# Minibinder interface review: a Paenibacillus GyrI-like protein

A proline in a surface loop, flanked by methionines and a leucine, marks the site on this GyrI-like small molecule binding domain-containing protein from Paenibacillus. A target helix bearing a tyrosine and several basic residues offers a second surface.

Target sequence: MKSSSIVKDDMKKRLKGVYSTAEKSKQVTLHTLPDLKYIVMTRQGKFDICKLNESNKVYKCLNRIKHYTAKEQNRNFIIGPTEFECEDRTAEAASITIMICVPDYLEDRQPHSAMMDSLGGVEPSICFKTIPGGTFAQILHEGPYDDMIHTKAKFAEGIASKGYVPVGAQTEIVMNPMLHHNLCKIIVRQRIETRTT

The starting design is a helical minibinder of 90 residues: MKVSEIPMDDILFQLYDGFSAKEVIEAIMADVPEEERTEAVLEKAEEAERILRRLKRLLEKKEPDKKAIRKLSRRLKKVLREIDAIREAQ

Here is the predicted structure of the unmutated complex.
Amino acid sequence: MKSSSIVKDDMKKRLKGVYSTAEKSKQVTLHTLPDLKYIVMTRQGKFDICKLNESNKVYKCLNRIKHYTAKEQNRNFIIGPTEFECEDRTAEAASITIMICVPDYLEDRQPHSAMMDSLGGVEPSICFKTIPGGTFAQILHEGPYDDMIHTKAKFAEGIASKGYVPVGAQTEIVMNPMLHHNLCKIIVRQRIETRTT
Amino acid sequence: MKVSEIPMDDILFQLYDGFSAKEVIEAIMADVPEEERTEAVLEKAEEAERILRRLKRLLEKKEPDKKAIRKLSRRLKKVLREIDAIREAQ
């Protein structure tokens, strides 16, 4: 069959409201998320929001995996937004973790198979990880990336005012093509817990 | 800020399953001031969007036709240079 009718799994549609760039998302919103599988890559380098997936290794890997799932599993999926964590953005060699949410049916051996198939480049940190579900807060940043500090201040205040405390690292989710630093649509996500005292 | 200075590889990577041609052209045009978005500029942006749609279809194929992608990428770069030329002449 030349014209495949394989349904494309879209994590953005599966997780309704979680990836919203609507005006209401510019306020702090709360979400309960299930366990989610991610393809991850950790790299060192100077932080640049427009060059997060340096050399596009994660994308090349996922596109090869889509070939496996279409051919061998009769499944296909849409590659979701790039997400990242980076604690020291001013360092010349910041540690940057790139993450993209993927369907659960992807197999743990596929990232290495895809790397071997797509030309001998080995990125040793590429693998699948499952992030446990729970309660998360989110806020949409829309505007220049340099203004993110103001959005994060509003975010922290909103989390605290709702009776929660943040747990662990923040994730940033890139919702628009990052071709310029000045016009970003980025969702900031933070695991939260109720304040017990 | 010139739209023709955006690296072509950066544009092509945005077209993989993550973003539509419409989203990509909106990002390319994002820093063009409103007063420069004349009918002439917007018509050329629509031409660029049509090229991006064709590029996206080629990129979605199992075995991408690298020659066709390279040819359309050159056409896209030319259209983006035309946008900047119109912007400067206005």

All structures and outcomes here are computed, with effects on binding estimated from modelled complexes rather than measured. Each variant is made from, and compared with, the best design so far, called the reference. Mutated positions always belong to the binder.

## Contacts near target H180 and H67

The first variant combines D to F at position 31, in helix 2, with K to E at loop position 62, and is predicted to bind better. Binder F31 trades a hydrogen bond to target H180 for packing against L179, H180 and L183. Binder E62 removes a positive charge near target K71, forms a salt bridge with R64 and hydrogen-bonds to H67. Either mutation could be responsible, and both enter the reference.

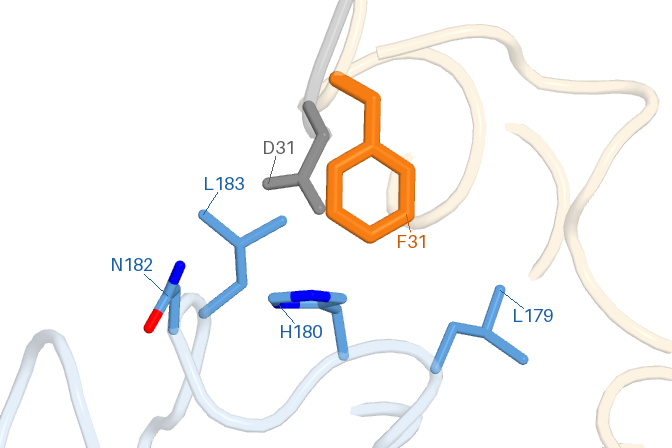
D to F at position 31 beside target L179, H180 and L183, with the old side chain gray, the new one orange and target residues blue. These views use one predicted model apiece and draw its polar contacts as dashes; the discussion ignores those that don't recur across predictions.

## The target loop around P177 and its surroundings

F to Q at loop position 19 is predicted to be severely damaging. Binder F19 lies against target M175, N176 and P177, and with glutamine no reliable complex emerges. A polar amide probably cannot replace the ring's broad surface.

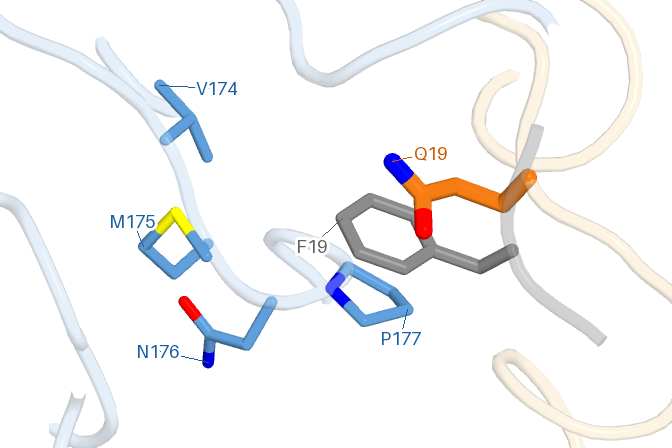
F to Q at position 19, with target V174 through P177.

D to P at position 10, in helix 1, is expected to hurt. A salt bridge to target K51 gives way to glancing contact with C50 and L179, and binder E62 loses its bridge to target R64. Proline may also distort the helix.

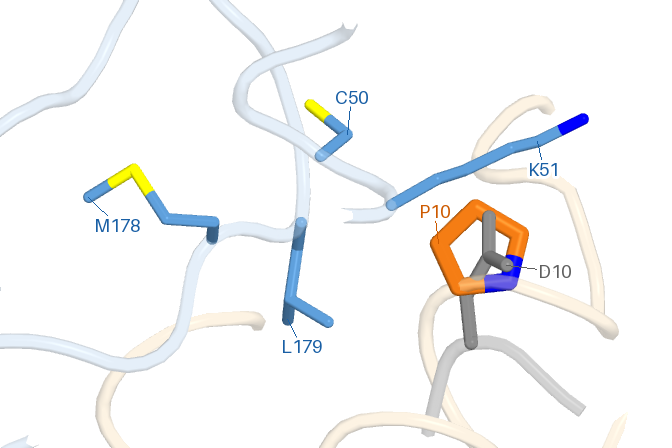
D to P at position 10, near target C50, K51 and L179.

Q to L at position 14, also in helix 1, is predicted to weaken binding sharply. Binder Q14 rests along target P177 through L179 and hydrogen-bonds to the M178 backbone. Leucine cannot make that bond, which may explain why the variant has no dependable placement.

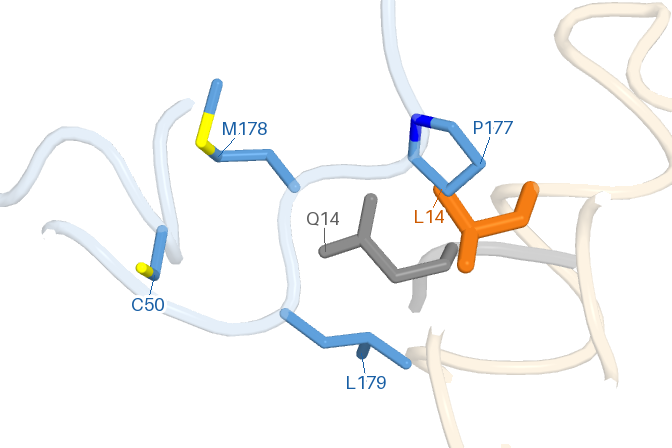
Q to L at position 14, with target P177, M178 and L179.

Pairing Q to L at position 14 with E to I at position 23, in helix 2, is likewise predicted to be very damaging. Binder E23 touches target P177 in the reference, but the variant's docking is uncertain. Extra hydrophobic surface apparently cannot make up for the glutamine.

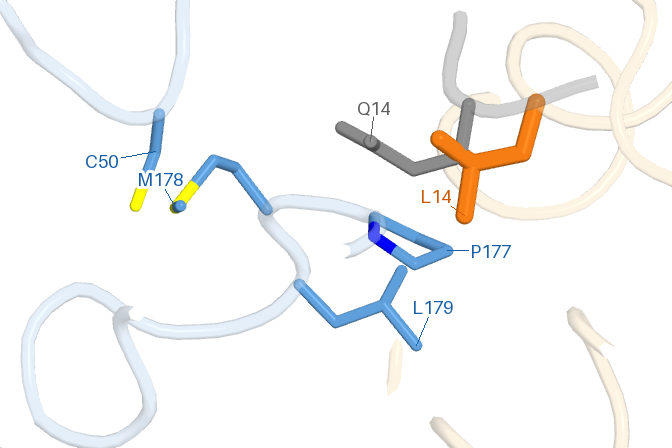
Q to L at position 14 in the paired variant, beside target P177 through L179.

D to R at position 17, in helix 1, together with F to L at position 19 is predicted to be tolerated. Binder R17 keeps the contact with target Y59, reaches M178, and hydrogen-bonds to T82 and the N176 backbone. Binder L19 retains only target P177, so gains and losses may cancel. The reference stays unchanged.

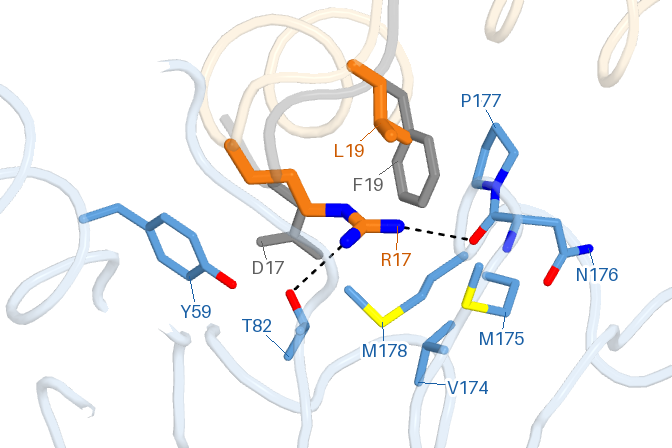
D to R at position 17 and F to L at position 19, with target Y59, T82 and V174 through M178.

V to F at position 24 plus F to N at position 31, both in helix 2, leaves predicted binding about the same. Binder F24 rests on target P177, which valine only grazes, while binder N31 gives up the ring's packing and just brushes target H180 and N182. One may offset the other, and neither is kept.

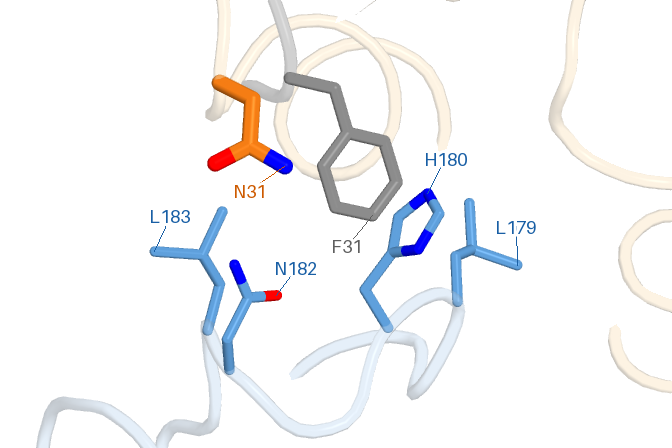
F to N at position 31, near target L179, H180, N182 and L183.

With F to Y at position 19 and L to E at position 42, in helix 3, the binder is predicted to bind worse. Its Y19 hydrogen-bonds to the backbone of target V174 and N176 but loses M175. Position 42 makes no lasting target contact either way, though a charge there could disturb the fold. The two effects cannot be separated.

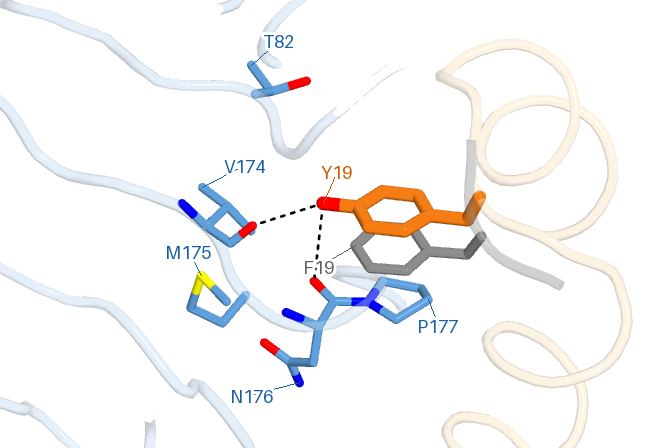
F to Y at position 19, with target T82 and V174 through P177.

D to V at position 10 is expected to be neutral and is not adopted. Valine exchanges the salt bridge to target K51 for packing against C50, K51 and L179. Binder D9 takes over the bridge, which may cushion the change.

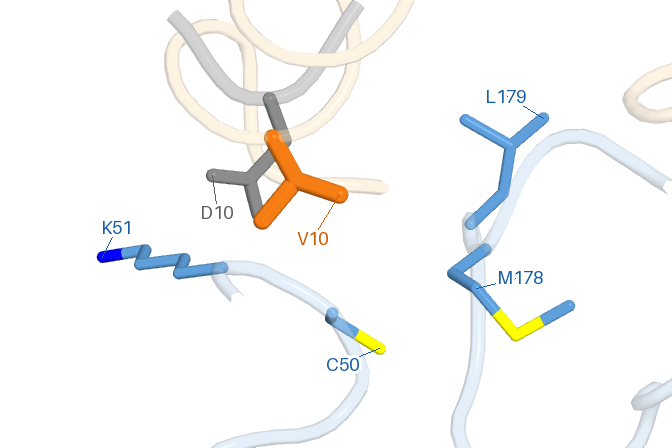
D to V at position 10, beside target C50, K51 and L179.

## The binder loop facing the target helix

E to D at position 62 is predicted to be tolerated, and the reference keeps glutamate. The shorter acid loses hold of target R64 and H67, suggesting that those contacts contribute little.

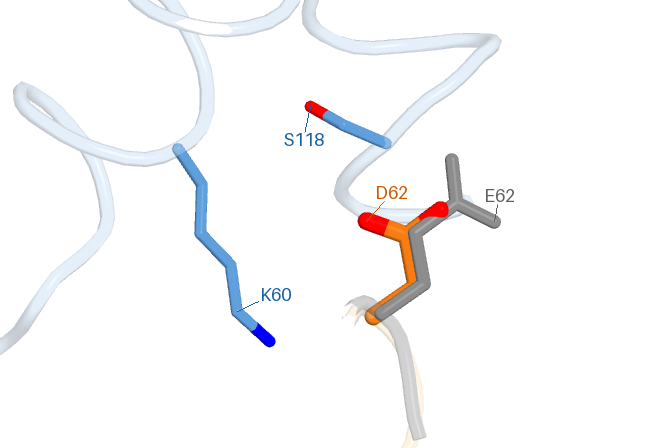
E to D at position 62 with target K60 and S118, the old binder superimposed on the new pose.

## Binder side chains flanking target P177

A to V at position 27, in helix 2, is predicted to weaken binding. Both residues touch target P177 and L179, but binder F31 loses its contact with L179. The branched side chain may crowd a close fit.

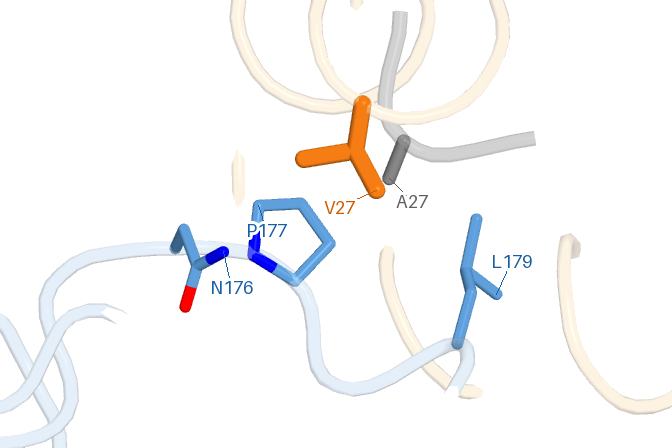
A to V at position 27, with target N176, P177 and L179.

On its own, F to L at position 19 is expected to hurt badly. Without the ring against target M175 through P177, the complex cannot be modelled with confidence. The earlier tolerance of leucine therefore seems to depend on binder R17.

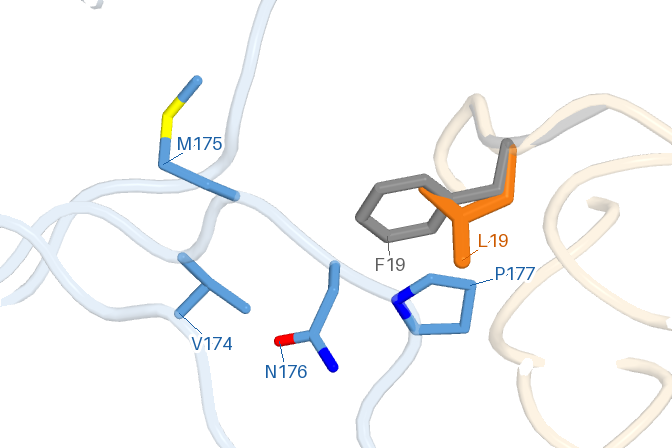
F to L at position 19 near target V174 through P177, the variant overlaid on the reference pose.

F to D at position 19 with E to G at loop position 63 is predicted to be highly damaging. No trustworthy arrangement results. Binder E63 has no consistent target partner, so replacing the ring with a charge is the likelier cause, although glycine could loosen its loop.

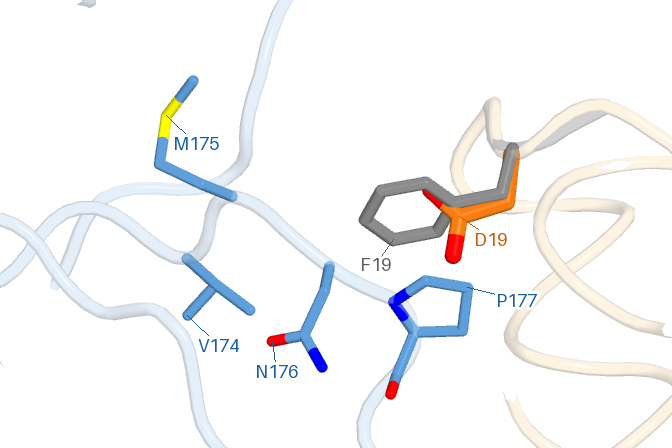
F to D at position 19 beside target V174 through P177, the variant overlaid on the reference pose.

The variant carrying D to Y at position 17 and A to I at position 27 is predicted to bind far worse. The original residues meet target Y59 and the P177 loop respectively, whereas the bulkier pair finds no convincing fit. Crowding at either position is plausible.

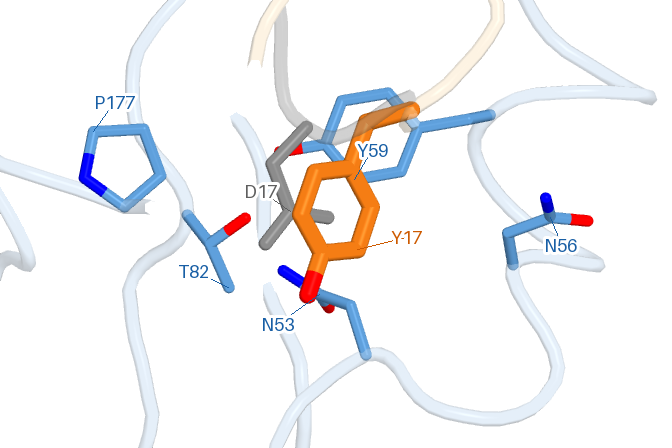
D to Y at position 17, among target N53, N56, Y59 and T82.

M to H at position 1 with A to M at position 27 is expected to hurt. The binder's terminus loses a faint contact with target H180. Binder M27 adds target L183 to its contacts, but binder F31 again loses target L179, echoing the valine variant and hinting at crowding.

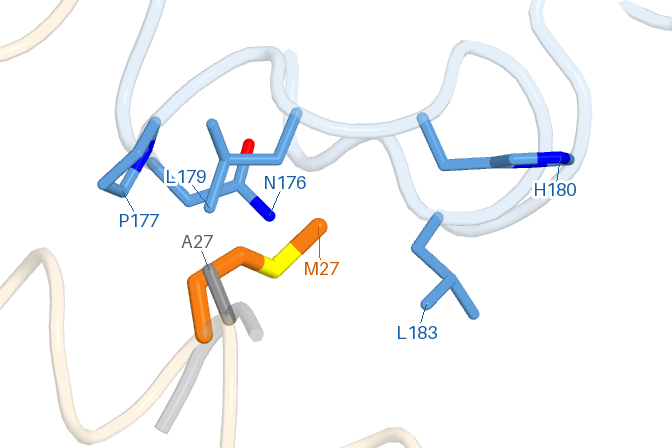
A to M at position 27, with target P177, L179 and L183.

## The surface spanning target Y59 and P177

D to I at position 17 is predicted to strengthen binding greatly and joins the reference. Both side chains contact target Y59, but a hydrocarbon probably suits that ring better than a carboxylate, which is costly to shield from water. Elsewhere, binder I6 gains target L179 as binder A27 loses it, and binder E62 swaps its hydrogen bond to target H67 for a salt bridge with K71.

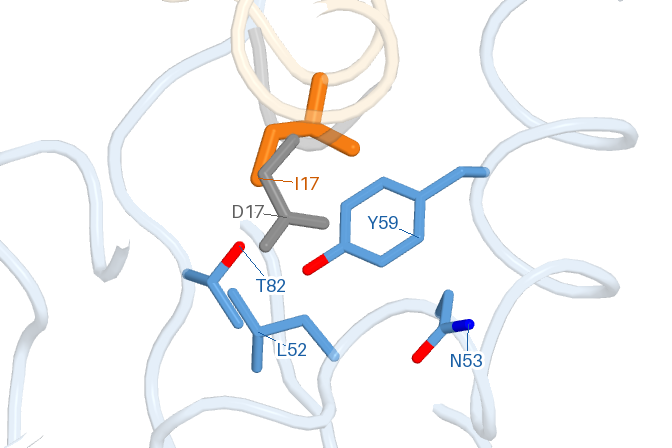
D to I at position 17, near target L52, N53, Y59 and T82.

I to L at position 17 is predicted to be damaging. Leucine still meets target Y59, but binder I6, F13 and Y16 lose target L179, Y59 and N63 respectively. Shape appears to matter as well as hydrophobicity, and isoleucine stays.

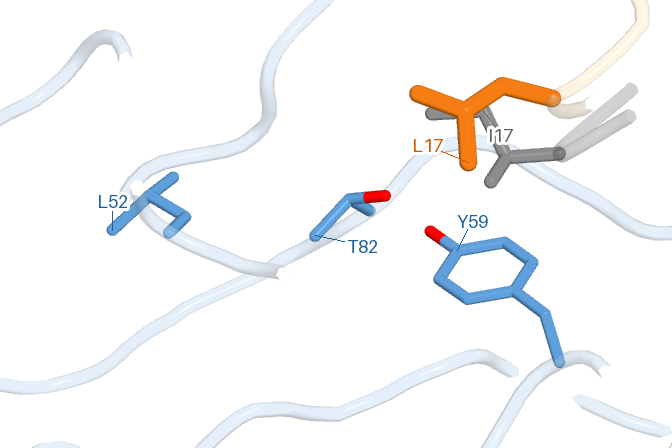
I to L at position 17, with target L52, Y59 and T82.

V to M at position 24 is predicted to be advantageous and is carried forward. The longer, flexible methionine settles against target P177, which valine hardly reaches. That seems to outweigh lost contacts between binder Q14 and target L179, and between binder E23 and target P177.

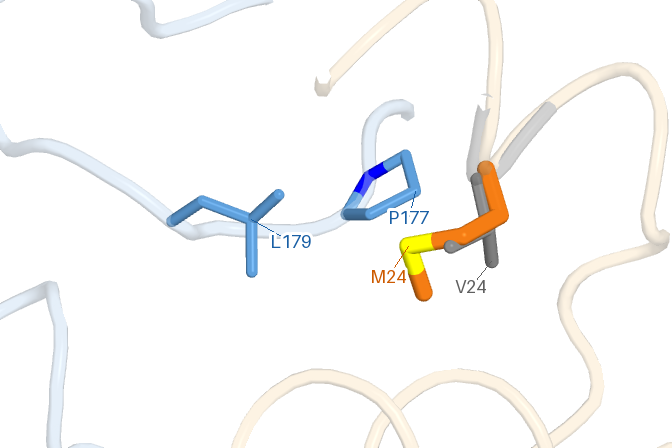
V to M at position 24, beside target P177 and L179.

## The whole interface

The best design overall carries I17, M24, F31 and E62, has a confidently modelled interface, and is predicted to bind far better than the start.

Its sequence: MKVSEIPMDDILFQLYIGFSAKEMIEAIMAFVPEEERTEAVLEKAEEAERILRRLKRLLEKEEPDKKAIRKLSRRLKKVLREIDAIREAQ

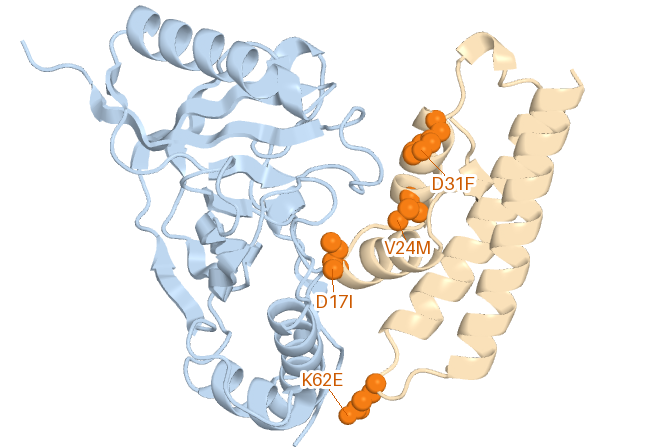
The final complex, with the target pale blue, the binder pale orange and side chains that differ from the start as orange spheres.

The predictions favor a binder that encloses target P177 and covers target Y59. Around the proline, the binder does best with phenylalanine at 19, glutamine at 14 to bond with the target backbone, methionine at 24 for reach, and a small alanine at 27. Against the tyrosine, isoleucine at 17 gives the largest predicted gain, alongside binder F13 and Y16. Binder F31 and E62 are favored as a pair, though neither is shown to be essential.

The changes to avoid are proline at 10, leucine at 14, added bulk at 27, and loss of the ring at 19 without compensating contacts. Even among nonpolar side chains, the predictions favor a close fit over extra surface.